Side-chain chemistry of a minibinder against a class II aminoacyl-tRNA synthetase

A binder at this site must satisfy a surface of helices, strands and loops on which nonpolar side chains lie among charged ones. Covering the former can be favorable, while burying the latter without a partner is costly. The target is a Bacteroidota protein containing a class II aminoacyl-tRNA synthetase domain, and the binder is a 65-residue miniprotein. All structures and outcomes here are a model's predictions, and none is measured in the laboratory.

Target sequence: MSNKPNTPKGMRDFLPHEVIRRNYIMDVIKTQFERFGFLPIETPSMERRDLLLGKYGDEGDRLVFKVLNSGKKVKADLDALKRGSISFWNSIAEKAMRYDLTVPLARFVVQHQNELSFPFKRYQMQPVWRADRPQHGRFQEFIQCDADSIGSDSILLELEFIQMIDAVFQI

Starting binder: MSFDDEKDLGVKRLTIDIDGLDDLKIHYKDYVILIYFDDDGNLVIRLFDDNGEELARKKEKAKSN

Computed backbone of the complex, before any changes:
């Protein structure tokens, strides 16, 4: 039996040299995004549960981490609990961890559209969480680096994406 | 406020997953690109299609300054 504390399954720590190396890779990606005119945004790690659910299909929605309400008295719905109802679990978790950066971007754009210039080219480099079963080489928390252009379907944008991928390969 | 705004045809997506120090996974259209260092420190780049078939592979000796 092990006496050592450990991280939750599917989660991990990063040692100093691992962080330094990851930051180097992230800086390379960031430089390429900015060279092609993408600007940074950040969204919160948590979104409303009702924003995220229904966006990823039935299987994906089950993989969204729901965050139990804190600091509130929670009235137990014993009838829903007896049925094992998803409704009971939804009633005690108003927030969820983001599953990707795409749904948060859509919410961001709708919320801020009068403050944005279109086509809107943004990047995000933030962690996401997925409740997959922990397996070797698969983690429930990892960083996505997304570049998206909204309000344009120009073939030139597709060429820009190909050029960005090529530039990342040269490094 | 509708999520239907995601259906706009002008959205282009490039996603790069960083899953550990040695793994970079790039998703663009129907392609997946893995980038990592092997146990010998060589830089390995692998290209896959959406069926998981490996289309190309390149290995370079990792020489850092």
């Amino acid at each position: 039996m092990s006496n050592k504390p450990n991280t939750p399954k599917g989660m991990r720590d990063f040692l100093p040299h691992e962080v330094i190396r990851r930051n180097y890779i992230m800086d390379v990606i960031k430089t390429q995004f900015e060279r092609f005119g993408f600007l940074p945004i950040e969204t919160p790690s948590m979104e409303r549960r009702d924003l995220l659910l229904g966006k990823y299909g039935d299987e994906g929605d089950r993989l969204v981490f729901k965050v139990l309400n804190s600091g509130k008295k929670v009235k137990a719905d014993l009838d829903a609990l007896k049925r094992g109802s998803i409704s009971f679990w939804n009633s005690i978790a108003e927030k969820a961890m983001r599953y990707d950066l795409t749904v948060p971007l859509a919410r961001f754009v709708v919320q801020h559209q009068n403050e944005l210039s279109f086509p809107f080219k943004r990047y995000q480099m933030q962690p996401v969480w997925r409740a997959d079963r922990p397996q070797h080489g698969r983690f429930q928390e990892f960083i996505q680096c997304d570049a998206d252009s909204i309000g344009s379907d120009s073939i030139l944008l597709e060429l820009e994406f190909i050029q960005m991928i090529d530039a990342v390969f040269q490094i | 406020m509708s999520f239907d705004d995601e259906k706009d045809l002008g959205v282009k997506r490039l996603t790069i997953d960083i899953d550990g120090l040695d793994d970079l996974k790039i998703h663009y259209k129907d392609y997946v690109i893995l980038i990592y260092f092997d146990d010998d420190g060589n830089l390995v780049i692998r290209l896959f299609d959406d069926n998981g078939e490996e289309l190309a592979r390149k290995k370079e000796k990792a020489k850092s300054n």

The starting design has no reliably predicted placement on the target. Each round edits the binder and is compared with the baseline, the best design up to that point.

Round 1. D4T/L21P gives a predicted gain and becomes the baseline. The binder now takes a defined position, with P21, in a loop, resting against target F14 and E18, while T4 makes no lasting contact. Proline may stiffen the loop usefully, but neither edit is tested alone.

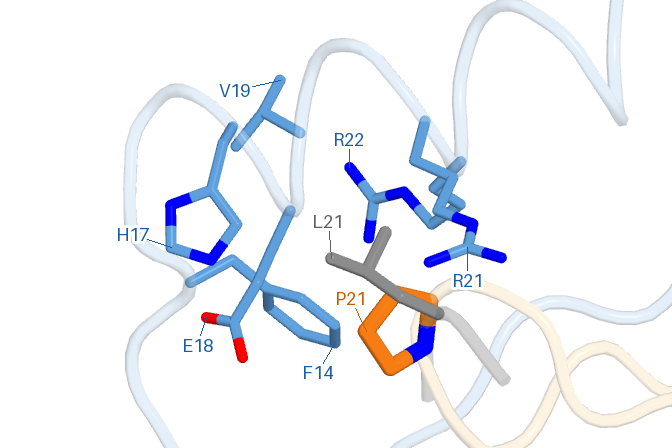
L21P beside target F14, E18 and R21, with the old side chain gray, the new one orange and target residues blue. Here and below, any dashes link polar atoms that lie close in one sampled model; the discussion ignores those that don't recur across predictions.

Round 2. With F3G/D19T/D22I, predicted affinity is lower, and the baseline stands. The edits remove F3, which lay against target F118 and I150, and the aspartates that formed salt bridges with target R12 and R21. The model can no longer place the binder with confidence, and the loss cannot be assigned to any one edit.

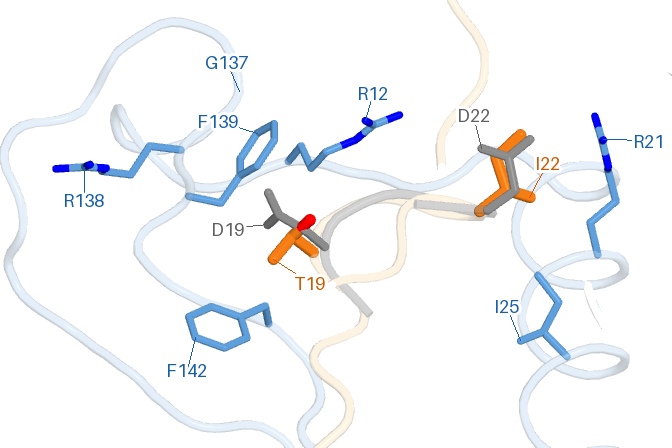
D19T and D22I with target R12, R21 and F139.

Round 3. D19L/G20T/D22Y brings a predicted gain and is carried forward. In the binder's first strand, position 19 trades its salt bridge and backbone hydrogen bond with target R12 for leucine packing against target F139 and F142. T20 also meets F139. Y22 lies against target R21 without the former salt bridge, and the P21 backbone now hydrogen-bonds to that arginine. Covering the aromatic patch plausibly outweighs the lost ion pairs.

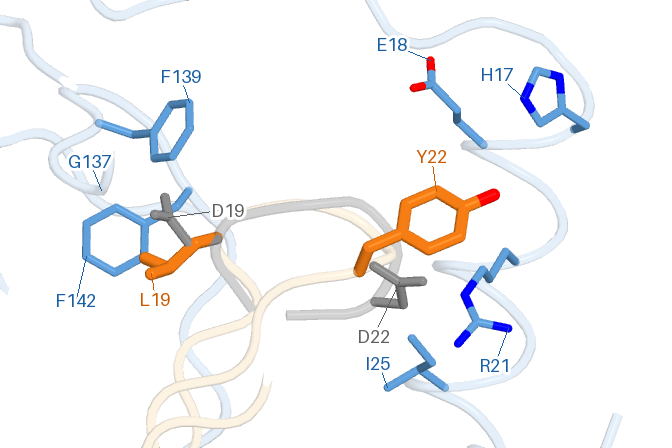
D19L and D22Y with target R21, F139 and F142.

Round 4. I18V produces a predicted loss and is dropped. Valine preserves the first strand's backbone hydrogen bonding to target I143 and still touches target R22, but loses the packing against target I25, I143 and C145. Binder I26 also leaves target F161. The pocket appears to need isoleucine's extra carbon.

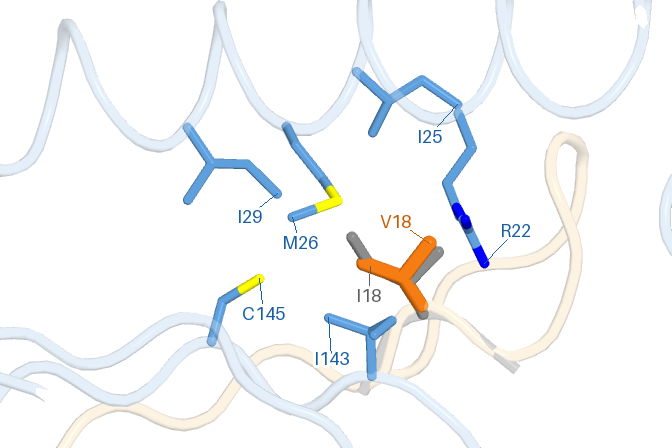
I18V among target R22, I25, I143 and C145.

Round 5. S2D/G10S/R13V leaves predicted affinity about the same and is not adopted. R13 gives up its salt bridge to target D148. In its place, V13 contacts target F38 and L157 and pairs its backbone with target A147. S10 meets target I150, while position 2 stays free. The new contacts may simply offset the old.

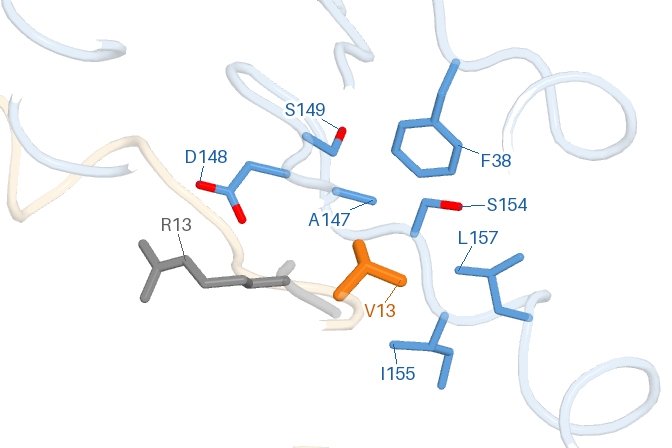
R13V with target F38, A147, D148 and L157.

Round 6. Y22I causes a large predicted loss and is discarded. Tyrosine lay against target R21, and with isoleucine the binder has no dependable placement. Aspartate can pair with arginine and an aromatic ring can stack on it, whereas isoleucine does neither and may also constrain the loop. This edit could therefore account for the loss in round 2.

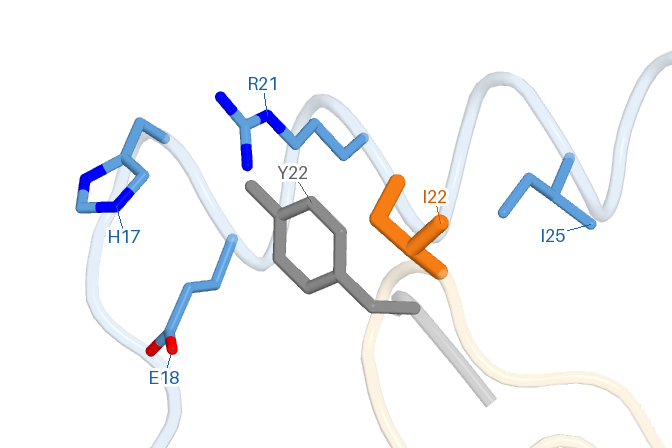
Y22I beside target E18, R21 and I25.

Round 7. After L9N/L14F, predicted affinity is essentially unchanged, so the baseline stays. F14 retains the first strand's backbone pairing with target A147 and its packing on target F161, and also reaches target F33, L156 and M164. N9 loses a marginal contact with target I150, and binder F3 and I26 shed contacts. The pocket seems to admit a ring, without net benefit in this combination.

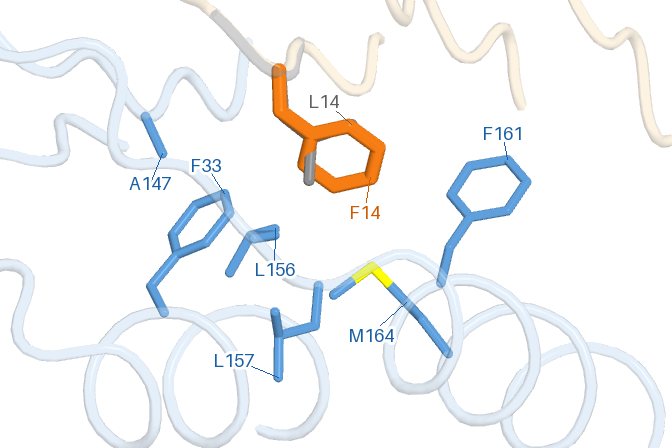
L14F among target F33, L156, F161 and M164.

Round 8. M1L/D17N/K58E results in a predicted loss and is set aside. Like aspartate, N17 lies against target F142 and hydrogen-bonds to target Q144. Positions 1 and 58 have no persistent contact before or after. Binder I26 parts from target I165, but the contacts do not identify the edit responsible.

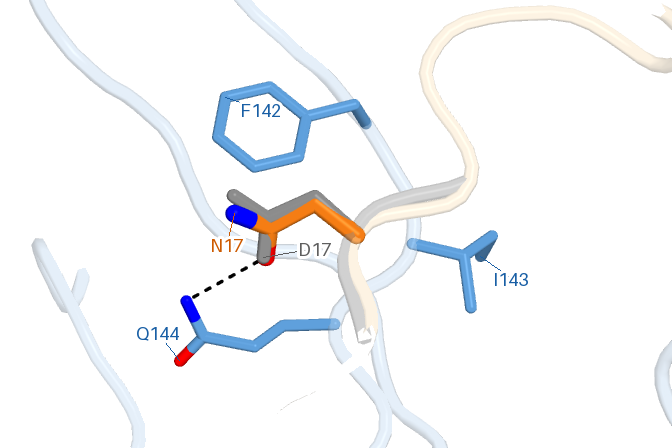
D17N with target F142, I143 and Q144.

Round 9. Predicted affinity holds level with V11Q/L14V/K63E, which is not retained. V14 keeps target A147 and F161 and adds target L157. Q11 only grazes target D148, where valine packed against both it and I150, and E63 loses lysine's hydrogen bond to target Q170. A smaller nonpolar residue thus seems acceptable at position 14.

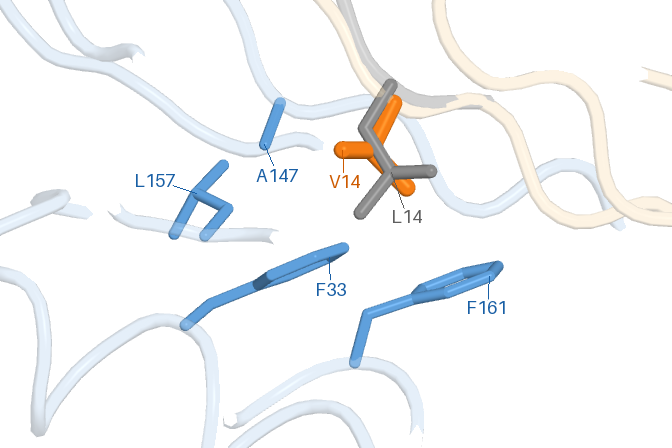
L14V with target A147, L157 and F161.

Round 10. For S2E/D17E/I35V, predicted affinity is lower, and the edits are dropped. E17 maintains the contacts with target F142 and Q144, and E2 just brushes target Q113. In the third strand, V35 still meets target F169 but no longer reaches target I165, which binder I26 also leaves. Thinner coverage of this helix is a possible cause.

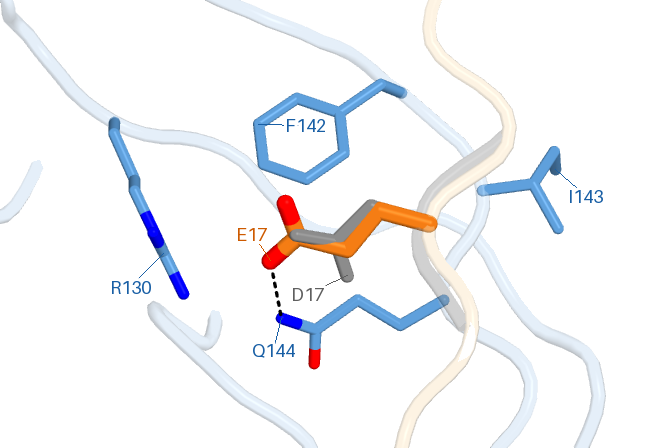
D17E beside target F142 and Q144.

Round 11. F3V/K12S/D23M yields a predicted gain and becomes the baseline. Position 3 moves from target A106 to V109. S12 loses lysine's backbone pairing with target S149 and only skims the segment around target D153, while M23 lightly touches target F139. Elsewhere, binder L43 picks up target I171. These modest changes offer no clear explanation for the gain.

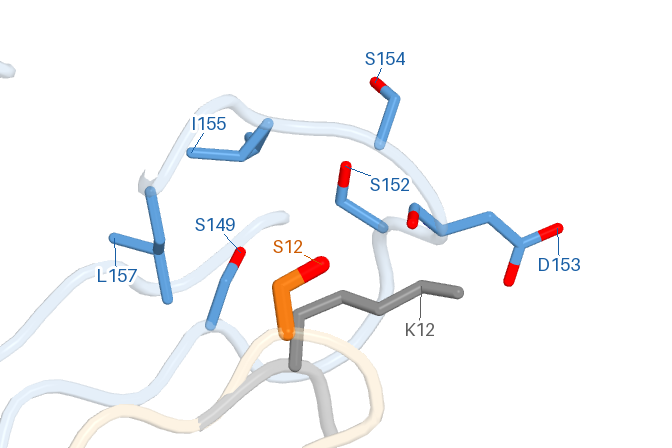
K12S near target S149, S152, D153 and S154.

Round 12. L14R leads to a large predicted loss and is rejected. Arginine forms a salt bridge with target E158 and still touches target F161, but the binder shifts and the backbone pairing with target A147 disappears. Binder T15 loses its hydrogen bond to target D146, and L9 and R13 lose packing. The charge probably draws this residue out of its nonpolar pocket, at a cost the ion pair cannot repay.

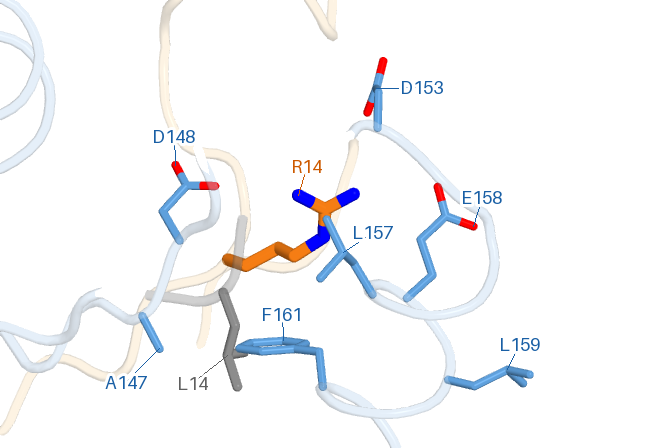
L14R with target A147, E158 and F161.

Round 13. L14K/I26V also gives a predicted loss, and the baseline remains. K14 lies against target E158 and F161, with the binder again displaced and the pairing with target A147 gone. In the second strand, V26 is only loosely in contact, as isoleucine was. The resemblance to round 12 points to the charge at position 14, although I26V may contribute.

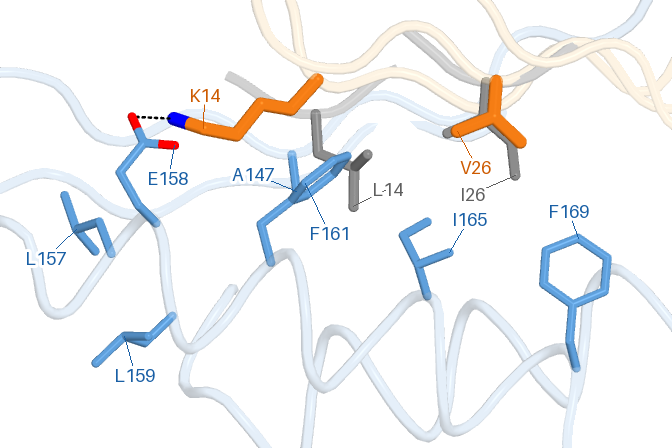
L14K and I26V with target E158, F161 and I165.

Round 14. Predicted affinity is lower with R13L/I16L/L19V, which is not kept. L13 packs against target D148 and I155 but lacks arginine's hydrogen bond to target T102. L16 preserves the backbone pairing with target C145 and adds target F33. V19 keeps target F139 and gains G137 and a backbone hydrogen bond to R12, yet loses F142. Binder L43 also leaves target I171. The added contacts apparently fail to compensate, though no edit is isolated.

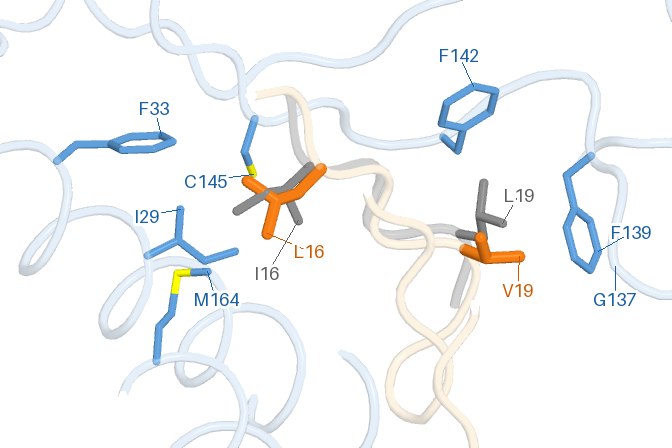
I16L and L19V with target I29, F33, F139 and F142.

Round 15. L9M/D17N makes no appreciable difference to predicted affinity and is not adopted. M9 loses leucine's contacts with target A106 and I150, which binder V3 and V11 respectively take up. N17 again preserves the hydrogen bond to target Q144. A negative charge seems unnecessary here, making D17N a less likely cause of the loss in round 8.

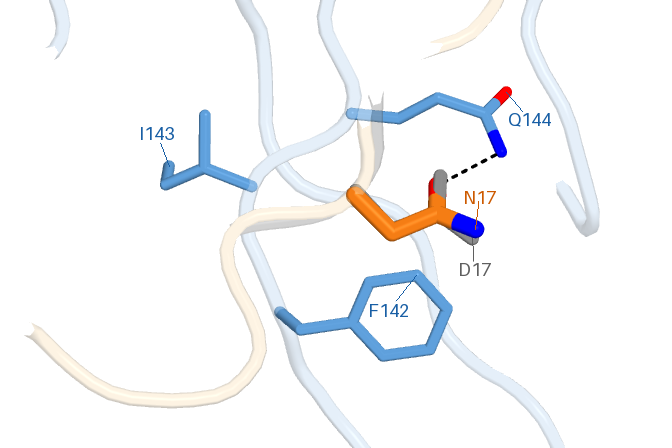
D17N next to target F142 and Q144.

Round 16. V3L/F37L leaves predicted affinity much as it was, and the baseline stands. L3 loses valine's contact with target V109, while L37, in the third strand, meets target F169 as phenylalanine did. Neither the former contact nor the ring appears essential.

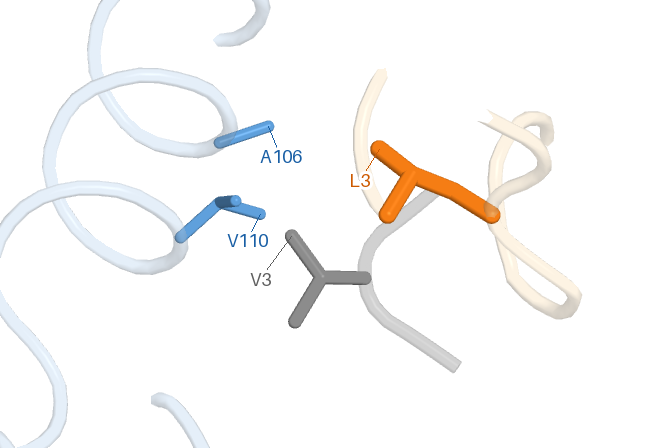
V3L near target A106 and V110, with the old binder laid onto the new pose.

Round 17. F37Q is likewise neutral for predicted affinity and is not retained. Glutamine still lies against target F169, while binder R13 regains target T102 and the L19 backbone hydrogen-bonds to target R12. Tolerance of phenylalanine, leucine and glutamine suggests that position 37 sits at the interface's rim.

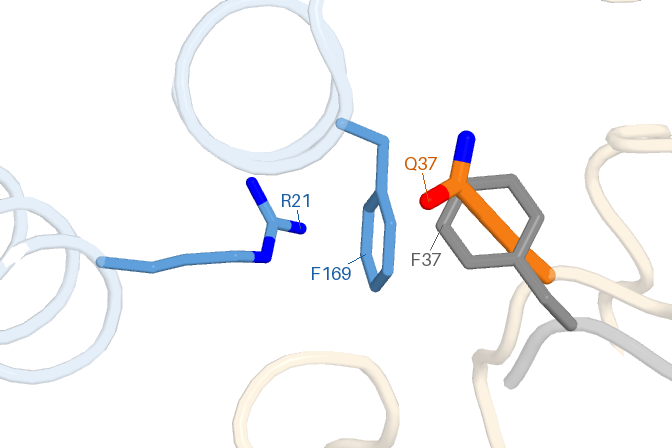
F37Q with target R21 and F169.

Round 18. With L43K, predicted affinity is higher, and the edit joins the baseline. In the fourth strand, leucine packed against target F169 and I171, whereas lysine hydrogen-bonds to the F169 backbone. Binder L14 gains target M164 and I165, although L9, I16 and L24 each lose some packing. Lysine may suit an exposed carbonyl at the helix end, where its charge can remain solvated.

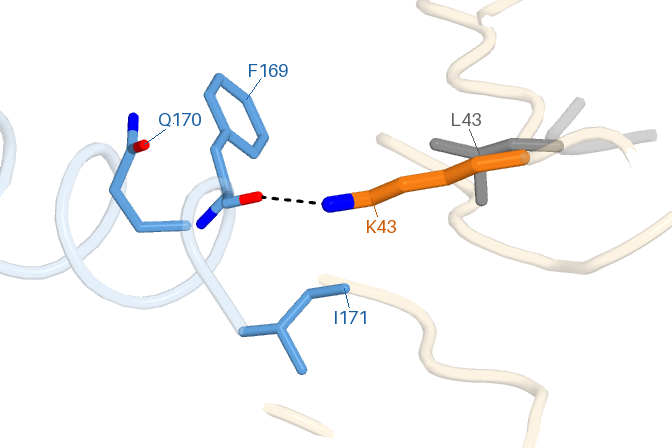
L43K beside target F169, Q170 and I171.

Round 19. D17E/D30G has no clear effect on predicted affinity and is not adopted. Glutamate reproduces aspartate's contacts with target F142 and Q144, the loop at position 30 stays clear of the target, and binder I18 adds target M26. The tolerance of E17 suggests that the loss in round 10 arose from its companion edits.

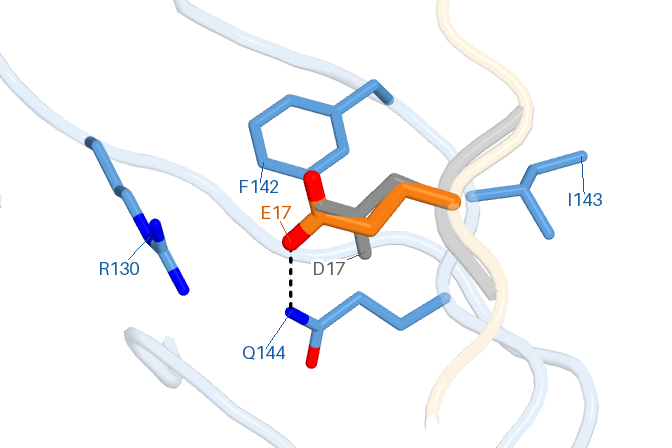
D17E with target R130, F142 and Q144.

The best design is that of round 18, carrying F3V/D4T/K12S/D19L/G20T/L21P/D22Y/D23M/L43K. Its interface is modelled with confidence, and its predicted affinity is far higher than that of the start.

Final binder: MSVTDEKDLGVSRLTIDILTPYMLKIHYKDYVILIYFDDDGNKVIRLFDDNGEELARKKEKAKSN

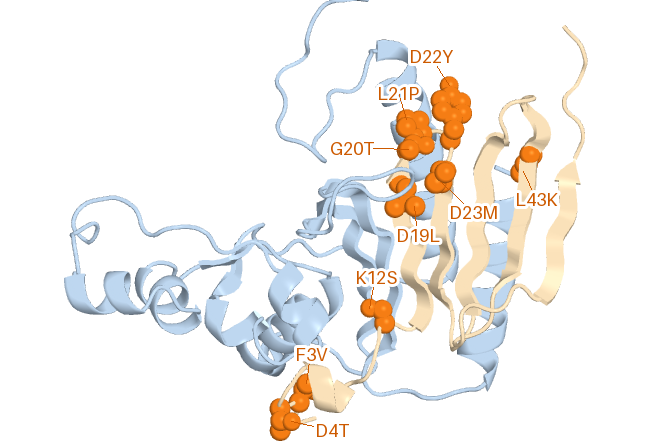
The final complex, with the target pale blue, the binder pale orange and side chains that differ from the start as orange spheres.

The predictions favor a binder that extends the target's sheet, pairing the backbones of binder positions 14, 16 and 18 with target A147, C145 and I143. Their side chains should be nonpolar: leucine at 14, with valine or phenylalanine apparently tolerated, isoleucine at 16, and the full reach of isoleucine at 18. Between and beside them, binder R13, T15 and D17 supply polar partners for target D148, D146 and Q144, with asparagine or glutamate also acceptable at 17.

Beyond that strand, the favored arrangement places binder L19 and T20 on the aromatic patch around target F139, and P21 and Y22 against target R21, although only tyrosine's contribution is isolated. Binder I26, Y28, I33, I35 and I45 cover the target helix from F161 to F169, with Y28 and K29 engaging target E158 and K43 bonding to the F169 backbone. Positions 3, 9 and 37 appear permissive. The predictions argue against a positive charge at 14, valine at 18, isoleucine at 22, and any new salt bridge that comes at the expense of strand pairing.